# A Nanobody Against Atg8, Swap by Swap

Our target is autophagy-related protein 8, or Atg8, a small ubiquitin-like protein that helps build autophagosomes. The site lies across strands, loops and helices, with hydrophobic side chains in the middle and charged ones around the rim.

Target sequence: MSSFKKEHPFEKRQAEAQRIRSKYPDRIPVICEKADRSDIPDIDKKKYLVPADLTVGQFVYVIRKRIKLSPEKAIFIFINNVLPPTAALMSNIYEEQKDVDGFLYITYSGENTFGQ

Starting nanobody: QLQLVESGGGLVQPGGSLRLSCEASGFTFSNLWLYWYRQAPGKQRELVARISTHGRENYADSVKGRFTISRDNAKNTVYLQMNSLRPEDTAIYYCAKFDLDTGDMHDYWGKGTPVTVSS

In silico complex, binder last:
């Protein structure tokens, strides 16, 4: 379970996502967290407001910079346990994969298989 | 300090043109996605145009074909060329950014630059 979900009640998460979408309708509210048991560095910021036309690949670039990952180390992201296409738009992913609270939850890992 | 400063607004008649400028300081400008927003009295702020780090442009439907966003990285400046202006374009225009190095958005709104389109 997401630590963000553990730390914040559903009603507060939903109200926050609604507030963001109302104030910034062209932004996608994202929660980004490390997969359990991954040896990749922790991220120091979990909540992002990303442009609707940012690609998945561009968001991966943001994560790499944020965790200061060495260039030779691999990083993978998962949305609902599936690797999204790097060319997909965050807005399209959001519409299809957003949580019921209104956030898009993204997990990153140093390994290509979620949970292994 | 990190700043985005809008200029170039004014009073113009319908069908006229204006060029807005937004100068950034304290940023690595080439790593920014840049945006123009506008807010008319009594309305919510709306996105007008955006330009990526690599120059890919996107426009609101209401301004397509009339407005052009551009950037000059040497001058740390983003522009909005507004042609064929209409009374409904009257608003205060604001610029904003998304920083690809940090994932941070510029989260304050300055004074903006007012545009009035009227005879």
């Amino acid at each position: 379970m997401s630590s963000f979900k553990k730390e914040h009640p559903f009603e507060k998460r939903q109200a926050e996502a609604q507030r963001i979408r109302s104030k910034y309708p062209d932004r996608i509210p994202v929660i980004c967290e490390k997969a359990d048991r991954s040896d990749i560095p922790d991220i120091d910021k979990k909540k992002y407001l990303v442009p609707a036309d940012l690609t998945v690949g561009q968001f991966v670039y943001v994560i790499r910079k944020r965790i200061k990952l060495s260039p030779e180390k691999a990083i993978f992201i998962f949305i609902n346990n599936v690797l999204p296409p790097t060319a997909a738009l965050m807005s399209n992913i959001y519409e299809e994969q957003k949580d019921v609270d209104g956030f898009l939850y993204i997990t990153y890992s140093g390994e290509n298989t979620f949970g292994q | 300090q990190l700043q985005l400063v809008e200029s170039g607004g004014g009073l113009v008649q319908p069908g006229g043109s204006l060029r807005l400028s937004c100068e950034a300081s304290g940023f690595t400008f080439s790593n920014l996605w840049l945006y123009w927003y506008r807010q008319a009295p009594g309305k919510q702020r709306e996105l007008v145009a955006r330009i990526s780090t690599h120059g890919r442009e996107n426009y609101a439907d209401s301004v397509k074909g009339r407005f052009t966003i551009s950037r000059d990285n040497a001058k740390n400046t983003v522009y909005l060329q507004m042609n064929s202006l209409r009374p409904e374009d009257t608003a205060i225009y604001y610029c904003a950014k998304f920083d690809l190095d940090t994932g941070d958005m510029h989260d304050y709104w300055g004074k903006g630059t007012p545009v009035t389109v009227s005879s």

Numbering runs sequentially along each chain and follows no antibody scheme. All the structures and binding effects here are computed, not measured.

At the start, the binder's Trp33 and Tyr35 in CDR1 and Phe98 in CDR3 cover the target's Val50, Pro51 and Leu54. Further along CDR3, Met105 lies against target Arg27 and Leu49, and Asp104 pairs with target Lys45 and Arg66. Each trial makes one or two swaps in the best binder so far, which we call the current lead.

## CDR3 and the rim of the site

Trial 1 is His106→Asp, at a CDR3 position where histidine makes no steady contact with the target. Predicted affinity increases greatly. Asp106 forms a backbone hydrogen bond with target Arg27, and the binder's Trp109 comes to rest on target Tyr24. A negative charge near that arginine may help the loop settle. This variant becomes the current lead.

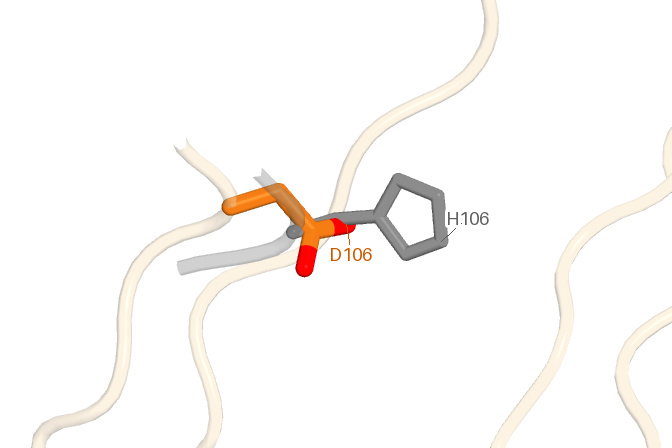
His106→Asp, with the old side chain gray and the new one orange; target residues are blue in close-ups, though none is near enough to appear here. In every panel, a dashed line is a polar contact in that particular model; the text follows the consensus of the predictions, so the two can differ.

Trial 2, Arg50→Phe, replaces a CDR2 arginine that lies against target Asp53 and forms a salt bridge with it. The variant is predicted to bind more weakly. The phenylalanine contacts target Asp26 instead, and several other contacts lapse, including binder Tyr35 on target Pro51. A nonpolar ring probably makes a poor neighbor for two carboxylates, and Arg50 stays.

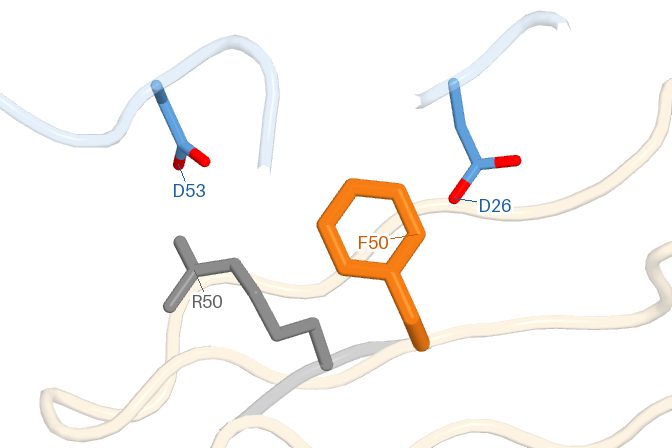
Arg50→Phe beside target Asp26 and Asp53.

## The target's Pro51 patch and neighboring helix

Trial 3 is Tyr35→Val, where the tyrosine ring rests on target Pro51. Computed binding goes down. Valine only grazes target Asp26, and new polar links, from binder Gln44 to target Ser22 and binder Arg50 to target Asp26, do not make up the difference. Losing the ring may be what costs this particular design, so the lead keeps its tyrosine.

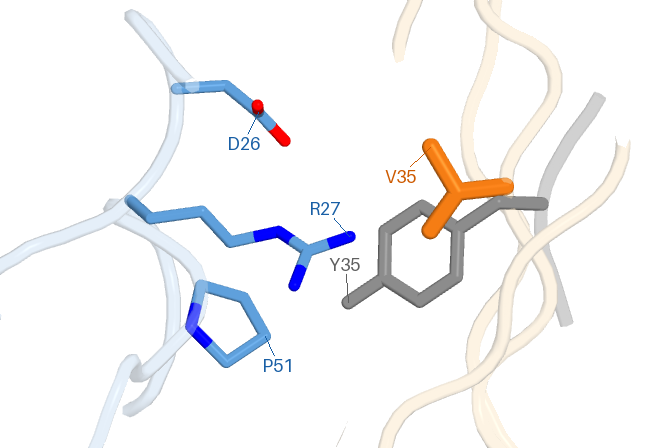
Tyr35→Val with target Asp26, Arg27 and Pro51.

Trial 4 combines His54→Ser in CDR2 with Leu100→Met in CDR3. The histidine has no lasting target contact, while the leucine touches Tyr61 on a target helix. Together the swaps are predicted to be beneficial. Ser54 is no more engaged than histidine was, but Met100 spreads over target Leu54, Gln58, Tyr61 and Val62, while binder Asp101 loses its hydrogen bond to that tyrosine. A flexible methionine may follow this surface well, although the trial cannot separate the two swaps. Both are carried forward.

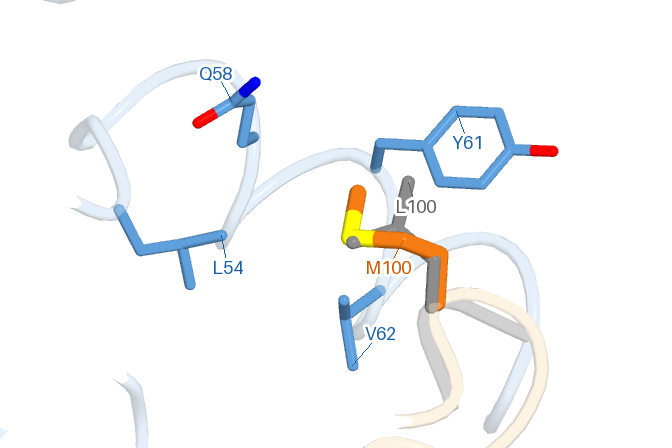
Leu100→Met among target Leu54, Gln58, Tyr61 and Val62.

Trial 5, Tyr35→Phe, removes the hydroxyl from a tyrosine that now only brushes target Asp26 and Pro51. This design is predicted to bind more tightly. Phe35 sits against target Pro51, and the binder's framework Gln44 gains hydrogen bonds to the backbone of target Ser22 and Lys23. The ring may seat more easily without a polar group to accommodate. Phe35 joins the current lead.

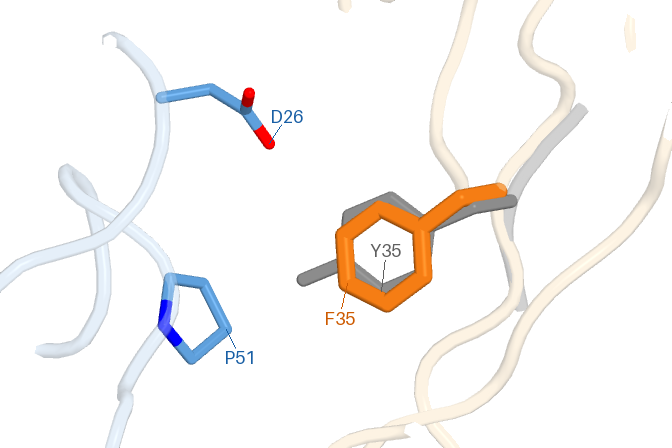
Tyr35→Phe next to target Asp26 and Pro51.

Trial 6 pairs Trp33→Gln with Asp107→Gln. The tryptophan covers target Pro51, Asp53 and Leu54, and the CDR3 aspartate hydrogen-bonds to target Tyr24. Predicted affinity decreases sharply. Gln33 makes only glancing contact, and Gln107 forms a backbone hydrogen bond with target Lys23. Binder Gln44 and Arg56 also lose their hydrogen bonds to the target backbone. Removing the broad indole surface is a plausible cause, but either swap could contribute, and neither is kept.

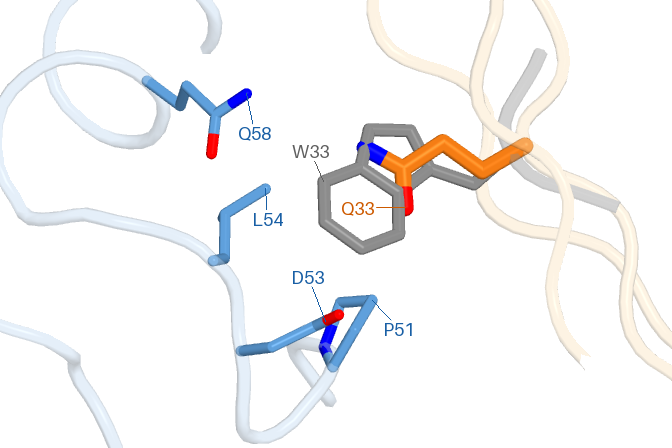
Trp33→Gln with target Pro51, Asp53, Leu54 and Gln58.

Trial 7, Met100→Leu, restores leucine where methionine touches target Leu54, Gln58, Tyr61 and Val62. The swap is predicted to be neutral. Leucine contacts only target Tyr61, and binder Asp101 regains its hydrogen bond to that residue, perhaps in compensation. So methionine's wider reach gives no clear advantage here, and we cannot assume it explains trial 4. The lead retains Met100.

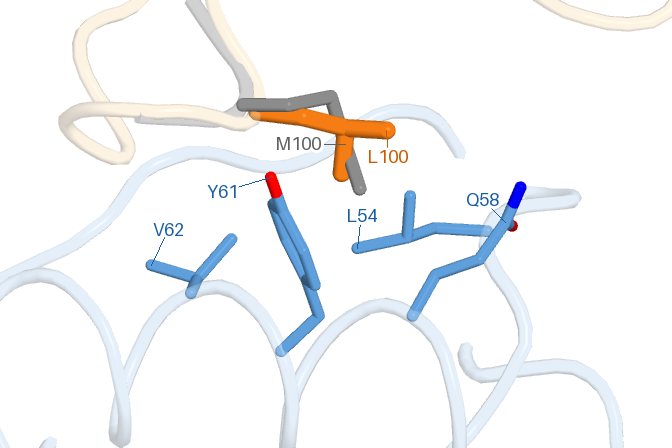
Met100→Leu against target Leu54, Gln58, Tyr61 and Val62.

Trial 8 makes the swaps Trp33→His and Gly103→Gln. The tryptophan lies over target Pro51, Asp53 and Leu54, while the CDR3 glycine skims target Lys45, Tyr48, Leu49 and Val62. The pair is computed to be strongly unfavorable. The binder cannot be placed reliably on the target, so we have no new contacts to interpret. A smaller ring at 33 or crowding at 103 might be responsible. The lead is unchanged.

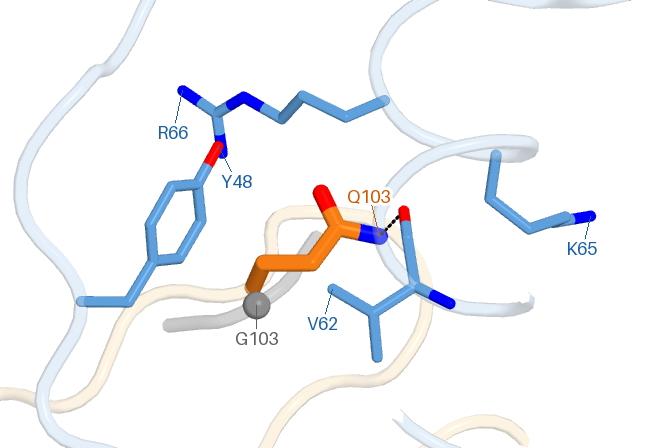
Gly103→Gln with target Tyr48, Val62, Lys65 and Arg66.

## CDR3 along the helix

Trial 9 changes two neighbors, Asp101→Leu and Thr102→Ser. The aspartate forms a salt bridge with target Lys65, and the threonine has a backbone hydrogen bond with target Arg66. Computed binding holds about level. Leu101 still lies against the lysine, and Ser102 preserves the backbone bond. A salt bridge at the rim may be worth little, since water competes for both charges. Neither swap is adopted.

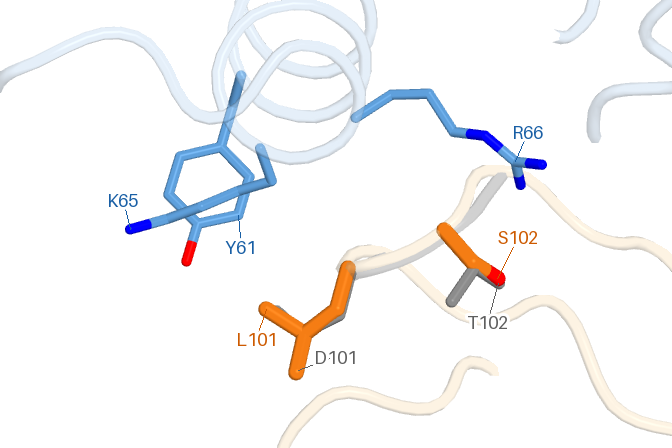
Asp101→Leu and Thr102→Ser near target Tyr61, Lys65 and Arg66.

Trial 10, Met100→Phe, puts a ring where methionine meets target Leu54, Gln58, Tyr61 and Val62. The variant is predicted to bind far more weakly. Phenylalanine touches those same residues, but binder Arg56 loses its salt bridge and hydrogen bond with target Asp53, and binder Gln44 lets go of target Lys23. The rigid, bulkier ring may shift the binder in a way that methionine and leucine do not. Met100 stays.

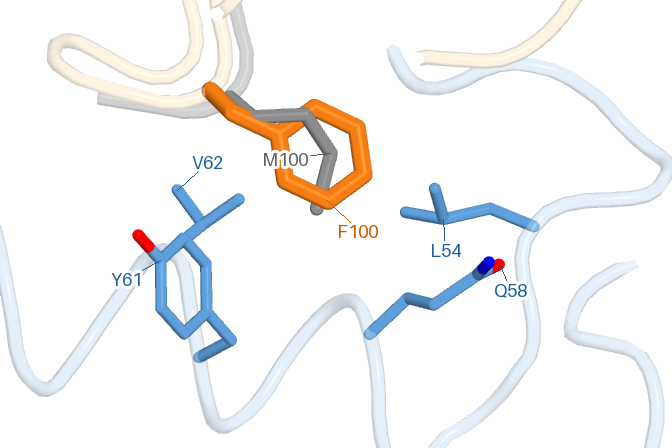
Met100→Phe among target Leu54, Gln58, Tyr61 and Val62.

## Around the target's Asp53 and Pro51

Trial 11 is Arg50→Gln, at the arginine that pairs with target Asp53. Predicted affinity is essentially unchanged. Glutamine replaces the salt bridge with a hydrogen bond to the same aspartate. Alongside the phenylalanine in trial 2, this suggests that a polar partner matters more here than a positive charge. The lead keeps arginine.

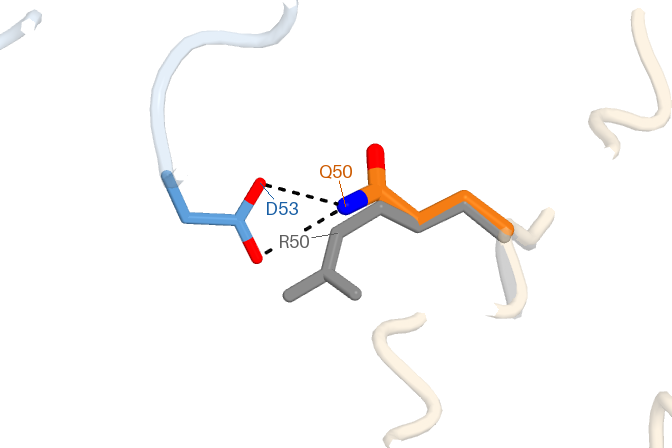
Arg50→Gln facing target Asp53.

Trial 12, Phe35→Val, takes away the ring resting on target Pro51. The effect is predicted to be neutral. Valine has no steady target contact, but binder Arg50 now touches target Pro51 and bridges to target Asp26, which may compensate. Recall that valine fares worse than tyrosine in an earlier lead, and phenylalanine better. The contacts do not fully reconcile these results, and the rest of the design may matter. Phe35 remains.

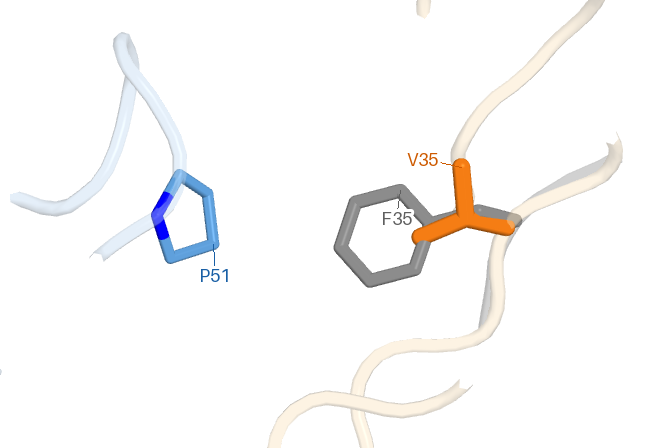
Phe35→Val beside target Pro51.

## Between the target's strand and helix

Trial 13 combines Asp101→Trp with Gly103→Met. The aspartate pairs with target Lys65, and the glycine lightly touches target Lys45, Tyr48, Leu49 and Val62. Computed binding goes down steeply. Trp101 lies on target Lys65, and Met103 reaches target Tyr48, Val50, Phe59 and Val62, while binder Gln44 and Arg56 lose hydrogen bonds to the target backbone. The added bulk may gain local contact at the expense of overall fit, though we cannot assign that to one swap. Both are dropped.

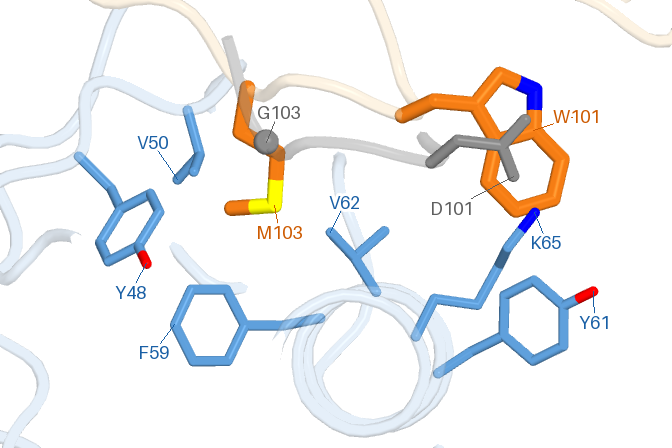
Gly103→Met and Asp101→Trp with target Tyr48, Val50, Phe59, Tyr61, Val62 and Lys65.

Trial 14 brings together Trp33→Gln and Met100→Val. Both old residues contact target Leu54, with the tryptophan extending to target Pro51 and Asp53 and the methionine to the helix. The combination is predicted to be highly deleterious. No dependable bound arrangement emerges, so contacts cannot tell us why. Shrinking both side chains may leave too little hydrophobic cover. The current lead stands.

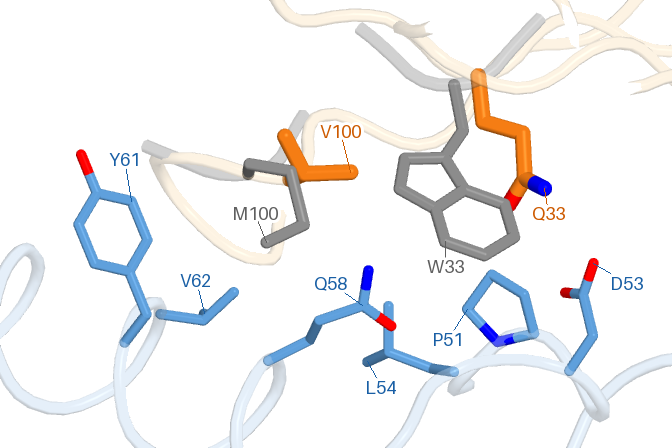
Met100→Val and Trp33→Gln with target Pro51, Asp53, Leu54, Gln58, Tyr61 and Val62.

Trial 15 is Asp101→Ser alone, removing the charge that pairs with target Lys65. Computed binding scarcely moves. Serine only brushes target Lys65 and Arg66, which supports the inference from trial 9 that this salt bridge is dispensable. Asp101 stays in the lead.

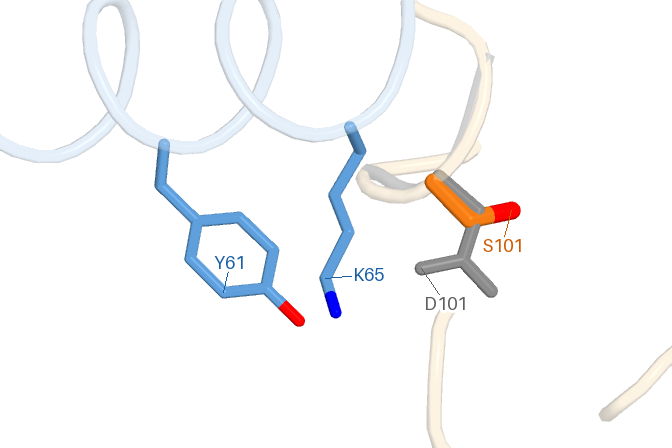
Asp101→Ser near target Tyr61 and Lys65.

Trial 16, Phe98→Tyr, adds a hydroxyl to the ring that contacts target Val50, Pro51, Leu54 and Val62. The variant is predicted to bind about as tightly as the lead. Tyrosine keeps the same partners, so the hydroxyl appears to be accommodated without adding anything. Phe98 is retained.

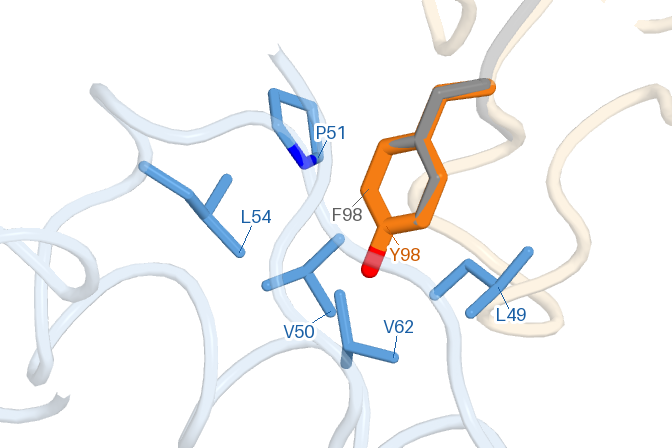
Phe98→Tyr among target Leu49, Val50, Pro51, Leu54 and Val62.

## The whole interface

The best design overall is the one from trial 5, carrying Tyr35→Phe, His54→Ser, Leu100→Met and His106→Asp. It is predicted to bind far more tightly than the start, and its interface is modelled with confidence.

Final nanobody: QLQLVESGGGLVQPGGSLRLSCEASGFTFSNLWLFWYRQAPGKQRELVARISTSGRENYADSVKGRFTISRDNAKNTVYLQMNSLRPEDTAIYYCAKFDMDTGDMDDYWGKGTPVTVSS

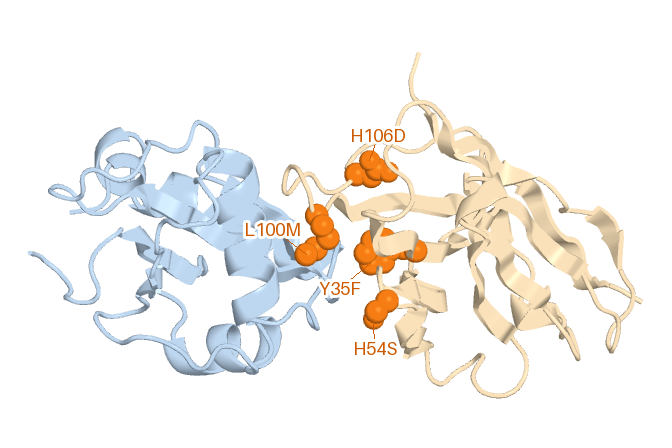
The final complex, with the target pale blue, the binder pale orange and the side chains that differ from the start as orange spheres.

So what does this target want from a binder? In the middle, the predictions favor hydrophobic cover over target Val50, Pro51, Leu54 and Val62. The binder supplies it with Trp33, phenylalanine or tyrosine at 98, methionine or leucine at 100, and Met105. At binder position 35, phenylalanine is favored over tyrosine, though valine does about as well in the final design.

Around the rim, the predictions favor aspartate at binder position 106 near target Arg27, the clearest gain from a single swap, and arginine or glutamine at binder position 50 facing target Asp53. Binder Asp104 pairs with target Lys45 and Arg66, although, like Met105, it is never varied. Binder positions 101 and 102 show some latitude.

The predictions argue against phenylalanine at binder positions 50 and 100. They also favor leaving the binder's Trp33 large and its Gly103 small: every variant that alters either is predicted to bind much more weakly, though always with a second swap present.